A lone tryptophan, set in a helix beside a proline-containing loop and several acidic side chains, marks this site on a hemerythrin-like domain-containing protein from Blastopirellula. The binder is a nanobody, and both chains are numbered sequentially.

Target: MRETNTKPDLHQALEDFENLLETPVIPGELPDWCQSATAACTVVHEMLMRKLDDHVSIYKQIEQEDPSLESHVETMRQEDETLRIESRRFLDEFARASSLAEAAEPNEGLVEKVADGVADRAIQFVIAIRKQERAVATWYVESLERDRGDKD

Starting nanobody: QVQLQESGGGLVQAGGSLRLSCAASGNIFDIKISGWYRQAPGKERELVAGISSSGGANYADSVKGRFTISRDNAKNTVYLQMNSLKPEDTAVYYCAVSPRRFILRNPDYLYWGQGTQVTVSS

Here is the predicted structure of the unmutated complex.
């Protein structure tokens, strides 16, 4: 049931977005690309917001299980807020690129420059999201393994 | 200060295959896209295929399903596998590279190869 007709989870949404961002755009495709990039960014935004909401309880668990990790949790909370802000900014930037591409008299050179800049920064955003998810997973596991005896 | 060396062109019968190579050397750090263009006699140079440094590829409609662009990062080489060749594919094929993520309508590539002739006989 789930996997045959489901919307992508965050991992799949990021992969789809990244593949689109890193596929060369040929002449004539730019308006369609801008629409597809906006749609893919929207899916990433929605999945990311849900994931960041889930982090709230994970961070409380990490702090309860291992209070020595408090500074790491605070860093992760701050990065979560950065990611929320950046996600909304990218939605706006892709929407602007789409609007420029669909203007009655589009300036194709401007659209290309804007779209290239947004795509370049969006790749770094994908990397930042993946880095954050790895960090959260790492410290969650570390908090559960506190009786391992890492005092060597 | 990028140098591009194309190879692999030649004469082939319709339905045949060729593989073009483009080896890049020099200051290649900033190359984001490598691509192939072609120019038939009396026609304007047109895009055939492009590939990003991460492997994403795109193709002109006239070659989709018949041509495949690929890259070997260890050799800094880009390939164009051309299958099911038609007389209409006859052209000089040029390798080109760009520091930009998008392939612009006209060549904005910083560096071009010298071209390799592909001739497809009927």
């Amino acid at each position: 049931m789930r996997e045959t007709n489901t919307k992508p989870d965050l991992h799949q949404a990021l992969e789809d977005f990244e593949n689109l961002l890193e596929t060369p755009v040929i002449p004539g495709e730019l308006p369609d690309w801008c629409q597809s990039a906006t749609a893919a960014c929207t899916v990433v935004h929605e999945m990311l917001m849900r994931k960041l909401d889930d982090h709230v309880s994970i961070y409380k668990q990490i702090e309860q299980e291992d209070p020595s990790l408090e500074s790491h949790v605070e860093t992760m909370r701050q990065e979560d807020e950065t990611l929320r802000i950046e996600s909304r900014r990218f939605l706006d930037e892709f929407a602007r690129a789409s609007s420029l591409a669909e203007a009655a008299e589009p300036n194709e050179g401007l659209v290309e420059k804007v779209a290239d800049g947004v795509a370049d920064r969006a790749i770094q955003f994908v990397i930042a999201i993946r880095k954050q998810e790895r960090a959260v997973a790492t410290w969650y596991v570390e908090s559960l393994e506190r009786d391992r005896g890492d005092k060597d | 200060q990028v140098q591009l060396q194309e190879s692999g062109g030649g004469l082939v019968q319709a339905g045949g295959s060729l593989r073009l190579s483009c080896a890049a050397s020099g200051n290649i750090f900033d190359i984001k896209i490598s691509g192939w263009y072609r120019q038939a006699p009396g026609k304007e140079r047109e895009l055939v295929a492009g590939i990003s440094s991460s492997g994403g590829a795109n193709y002109a409609d006239s070659v989709k399903g018949r041509f495949t662009i690929s890259r070997d990062n260890a050799k800094n080489t880009v390939y164009l596998q051309m299958n099911s060749l038609k007389p209409e594919d006859t052209a000089v094929y040029y390798c080109a590279v760009s520091p930009r993520r998008f392939i612009l309508r006209n060549p904005d590539y910083l560096y071009w190869g010298q071209g390799t002739q592909v001739t497809v006989s009927s």

Every structure, and every gain, loss or tie described here, comes from computation rather than measurement. Each variant is built on and compared with the template, the best design so far. Initially, the binder's CDR2 lies along target residues E22 to E29, while CDR3 reaches W33 and the helix bearing D116 and D120.

## Variant 1

Q: What follows from G to I at position 56 in CDR2, with F to M at position 102 in CDR3?

A: Predicted affinity is higher, and this becomes the template. Glycine only grazed the target, whereas I56 packs against its N19, E22 and T23. M102 keeps phenylalanine's contacts with target V25, W33, A115 and D116, loses A119, and adds a backbone hydrogen bond to D116. Neither mutation can be credited alone.

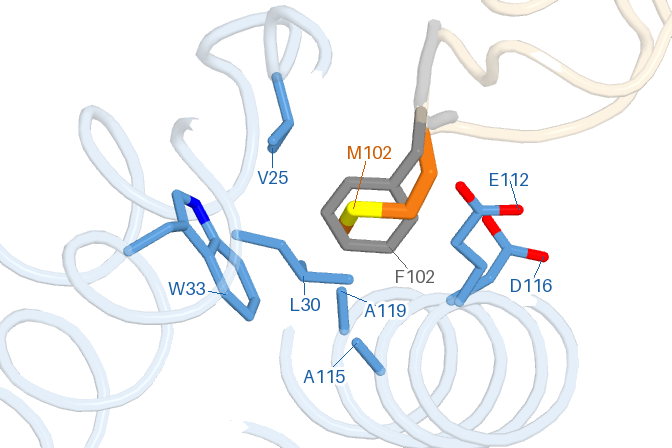
F to M at position 102 near target V25, W33 and D116, with the old side chain gray, the new orange and target residues blue. Dashes in these pictures mark polar contacts in a single prediction; the text follows the consensus of the predictions, so the two can differ.

## Variant 2

Q: How does M to Q at position 102 fare?

A: The modelled interaction gets weaker, so methionine stays. Of its target contacts, glutamine retains only W33. A polar amide probably suits this largely nonpolar patch poorly.

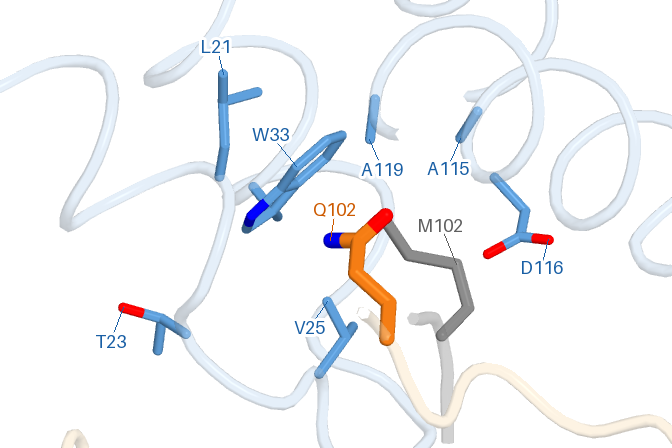
M to Q at position 102, with target V25, W33 and A115.

## Variant 3

Q: What does S to P at position 54 in CDR2 do?

A: Predicted binding is improved, and proline is carried forward. It rests against target E22, which serine hardly reached in the template. Binder S52 also regains contacts lost in variant 1, packing on target P24 and hydrogen bonding to E22's backbone. Proline may steady the turn.

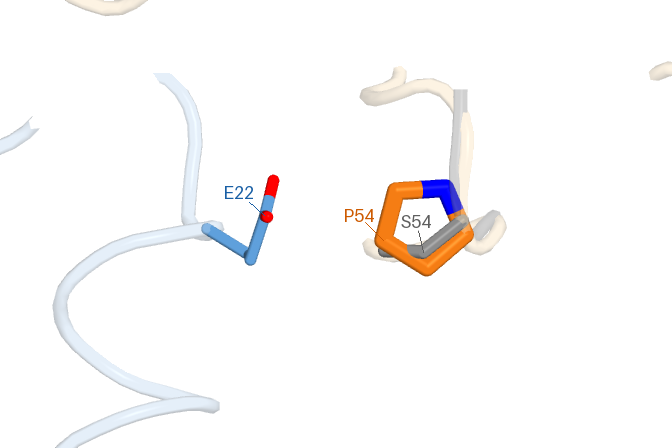
S to P at position 54, beside target E22.

## Variant 4

Q: What about G to D at position 50 and N to D at position 58 in CDR2, plus I to L at position 103 in CDR3?

A: Predicted affinity is far lower, and the template stands. No reliable pose emerges. Binder N58 had packed along the target loop and hydrogen bonded to P24's backbone and E29, while the other positions made little contact. Added negative charge near E29 could be responsible, but no mutation is isolated.

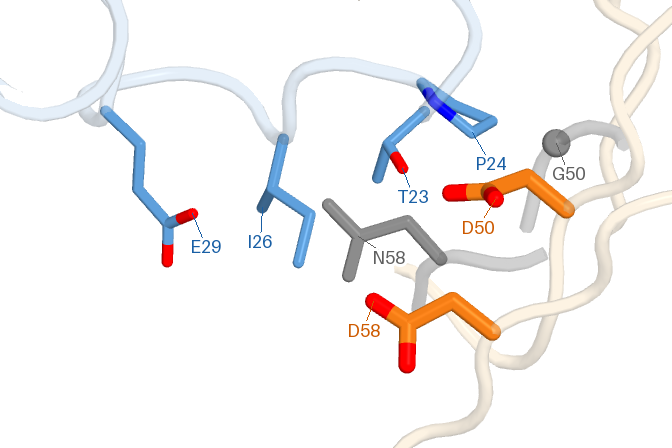
N to D at position 58 and G to D at position 50, with target P24, I26 and E29.

## Variant 5

Q: What is the effect of R to Q at position 101 in CDR3?

A: Predicted binding is reduced, so arginine remains. Glutamine keeps the backbone hydrogen bond to target D116 and touches I123, but forfeits the salt bridges to E22 and D120. This acidic pair appears to favor a positive charge.

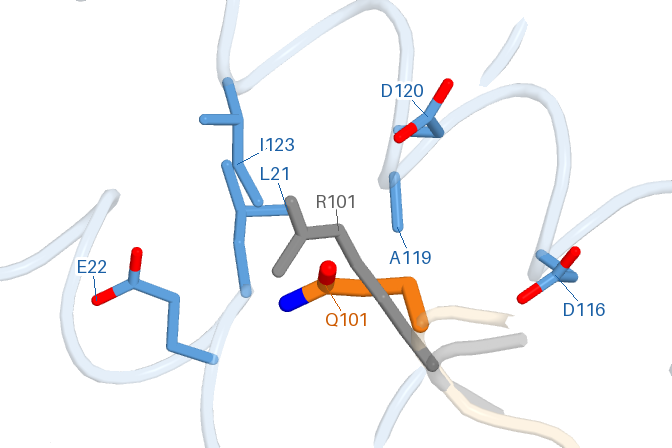
R to Q at position 101, with target E22, D116 and D120.

## Variant 6

Q: How does I to G at position 51 in CDR2 turn out?

A: The modelled interaction gets much weaker, and the mutation is dropped. The complex has no dependable pose. Isoleucine only brushed target P24, so contacts do not explain this. It may support CDR2 from within the nanobody.

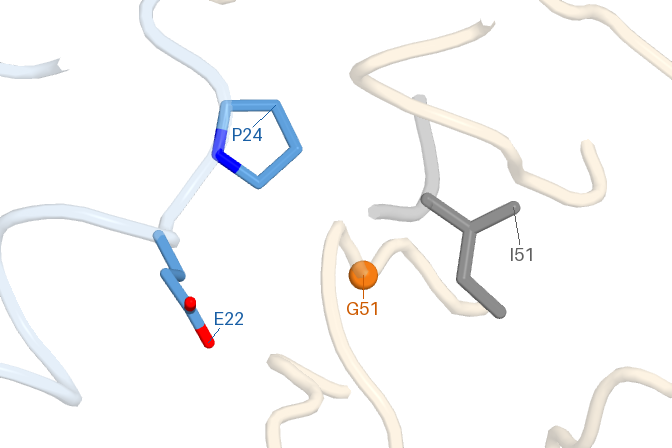
I to G at position 51, near target E22 and P24.

## Variant 7

Q: What happens with M to V at position 102?

A: Predicted binding is essentially unchanged, and the template keeps methionine. Valine still packs against target V25, A115 and D116, though it loses W33 and the backbone hydrogen bond. A smaller nonpolar side chain seems sufficient.

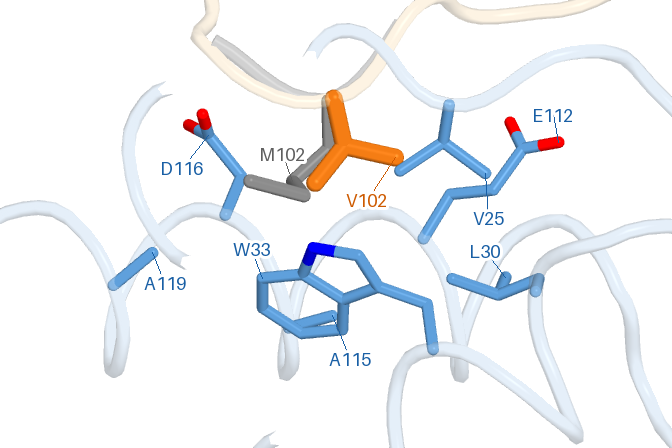
M to V at position 102, with target V25, W33 and A115.

## Variant 8

Q: What comes of A to T at position 57 in CDR2, with R to H at position 101?

A: Predicted affinity is lower, and neither is kept. Position 57 only skims target P24 either way. Histidine, usually uncharged, hydrogen bonds to target D120 but replaces neither of arginine's salt bridges. Variant 5 suggests that lost charge is the likelier cause.

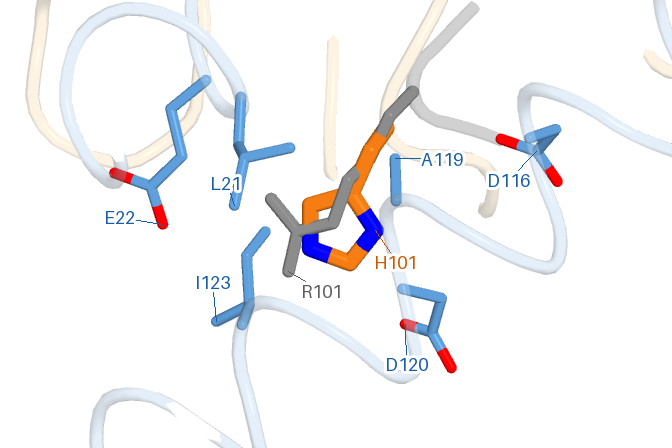
R to H at position 101, with target E22, D120 and I123.

## Variant 9

Q: How does P to Y at position 54 compare?

A: The modelled interaction gets weaker, so proline stays. Tyrosine also packs against target E22, but binder S52 slips off target P24. As with serine, the difference may lie in the turn's shape.

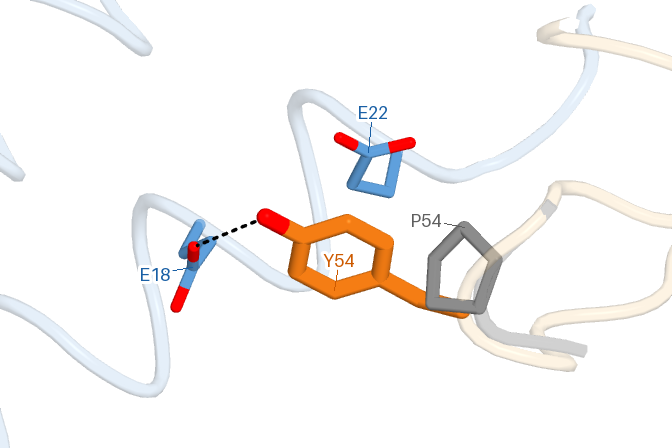
P to Y at position 54, with target E18 and E22.

## Variant 10

Q: What results from Y to S at position 59 in CDR2, with L to Y at position 104 in CDR3?

A: Predicted affinity stays about level, and the template is retained. Position 59 remains peripheral, while Y104 packs against target E112, where leucine merely grazed V25. Binder K64 gains a salt bridge to target E29, but binder D61 also approaches that like charge and S52 loses target P24. These effects may cancel.

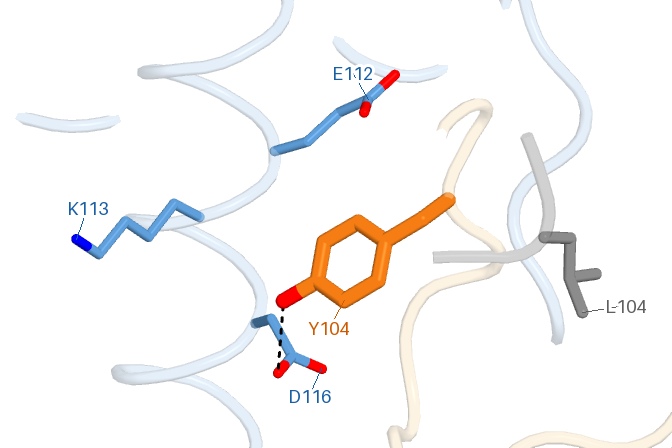
L to Y at position 104 near target E112, K113 and D116, with the old binder laid onto the new pose.

## Variant 11

Q: What does G to L at position 50 do?

A: Predicted binding is about the same, so glycine stays. Leucine adds packing against target P24 and I26, and CDR3 gains backbone hydrogen bonds to V25, while framework L47 loses target P27. There is apparently room here, but little reward for filling it.

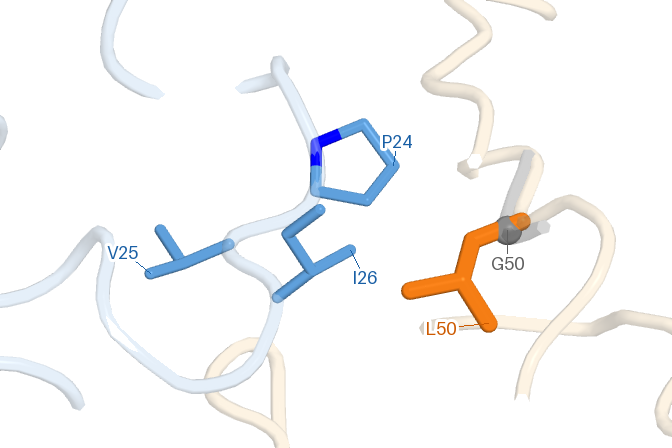
G to L at position 50, with target P24, V25 and I26.

## Variant 12

Q: What follows from N to L at position 58, Y to F at position 59 and M to N at position 102?

A: Predicted binding is sharply reduced, and all are discarded. No credible pose is found. Leucine cannot form asparagine's side-chain hydrogen bonds, and N102 brings a polar group to the patch around target W33. Either could contribute, while position 59 had little contact to lose.

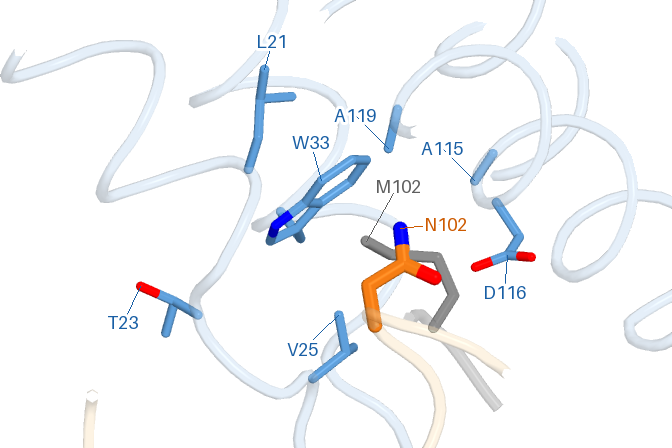
M to N at position 102, with target V25, W33 and A115.

## Variant 13

Q: How does N to Y at position 58 fare alone?

A: Predicted affinity falls steeply, so asparagine remains. The pose becomes uncertain. Asparagine's small amide fitted against target T23, P24 and I26 while hydrogen bonding to P24's backbone and E29. A bulky ring probably cannot reproduce that fit.

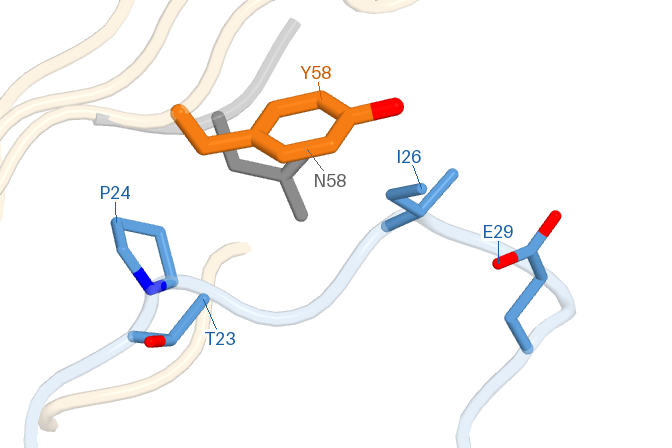
N to Y at position 58, with target T23, P24, I26 and E29.

## Variant 14

Q: What about S to R at position 52 in CDR2?

A: The modelled interaction gets far weaker, and serine is kept. No trustworthy pose results. Serine sat against target P24 and hydrogen bonded to E22's backbone, a space likely too tight for arginine despite the nearby negative charge.

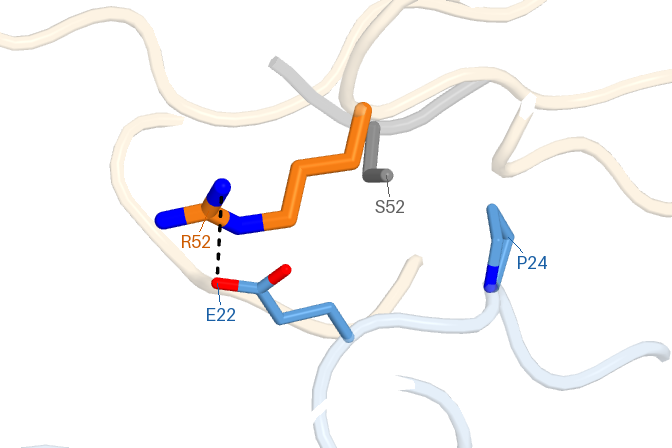
S to R at position 52, with target E22 and P24.

## Variant 15

Q: What is the effect of R to L at position 105 in CDR3?

A: Predicted affinity is higher, giving a new template. Arginine packed against target P27 and formed a salt bridge with E108, whereas leucine makes no lasting contact. The benefit may be indirect, since CDR3 rearranges: binder I103 gains packing against target W33 and a backbone hydrogen bond to V25, although binder R100 and R101 lose contacts with target D116.

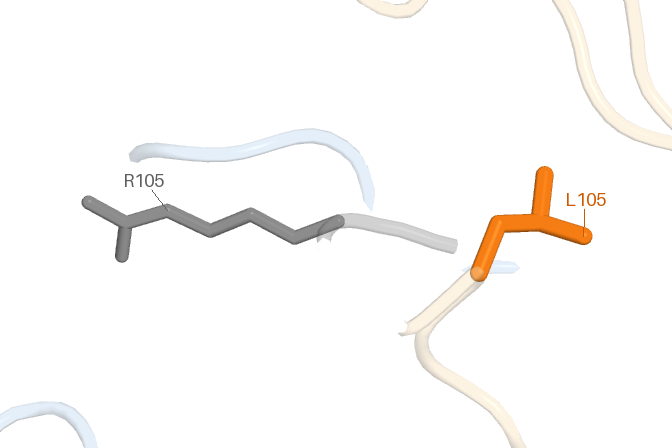
R to L at position 105, with the old binder laid onto the new pose and no target residue close enough to draw.

## Variant 16

Q: What comes of M to V at position 102, I to T at position 103 and L to G at position 104?

A: Predicted binding is improved, and all are kept. The pose shifts. In the template, I103 occupied the patch of target V25, W33 and A115, with M102 mostly displaced. Now V102 fills it, and T103 hydrogen bonds to target D116 and packs against E112. G104 gives up leucine's contacts with target V25, E112 and D116, while binder R100 gains a salt bridge to D116. Valine alone was neutral on an earlier template, so credit belongs to the combination.

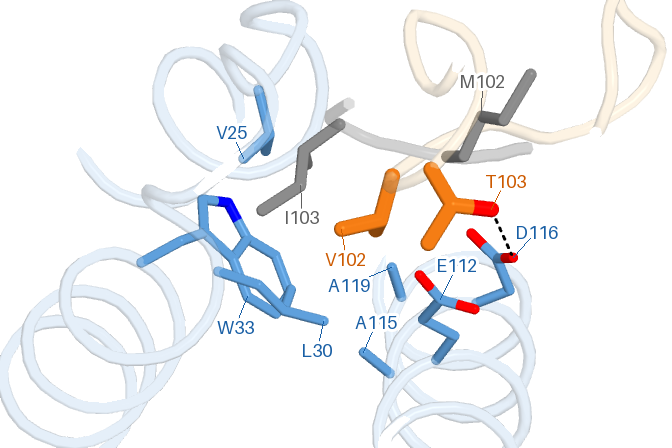
I to T at position 103 and M to V at position 102 near target V25, W33 and D116, with the old binder laid onto the new pose.

## What the target wants

Variant 16 is the best design overall, with a confidently modelled interface and far higher predicted affinity than the start.

Final nanobody: QVQLQESGGGLVQAGGSLRLSCAASGNIFDIKISGWYRQAPGKERELVAGISSPGIANYADSVKGRFTISRDNAKNTVYLQMNSLKPEDTAVYYCAVSPRRVTGLNPDYLYWGQGTQVTVSS

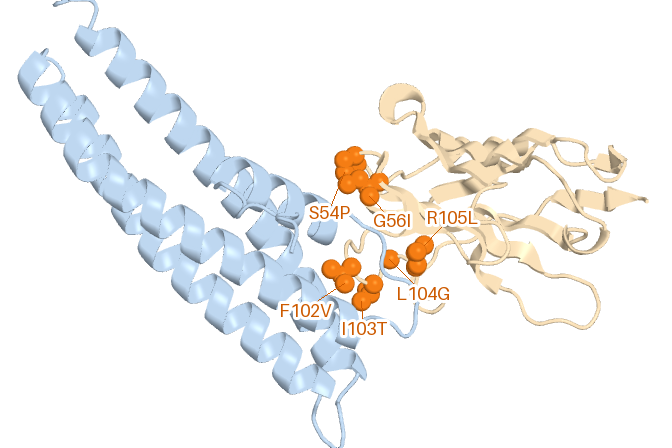
The final complex, target pale blue and binder pale orange, with side chains that differ from the start as orange spheres.

Along the target's E22 to I26 stretch, the predictions favor a closely fitted CDR2: small, polar S52 and N58 for backbone hydrogen bonds, proline at 54, and I56 for packing, although I56 is never tested alone. In CDR3, they favor R101 between target E22 and D120, and a nonpolar residue at 102 against target V25, W33 and A115. Binder R100 and T103 supply polar partners for target D116, and leucine is preferred over arginine at 105, finally resting on target P24 and P27.

The predictions argue against bulky side chains at binder positions 52 and 58, tyrosine at 54, glycine at 51, polar amides at 102 and losing the positive charge at 101.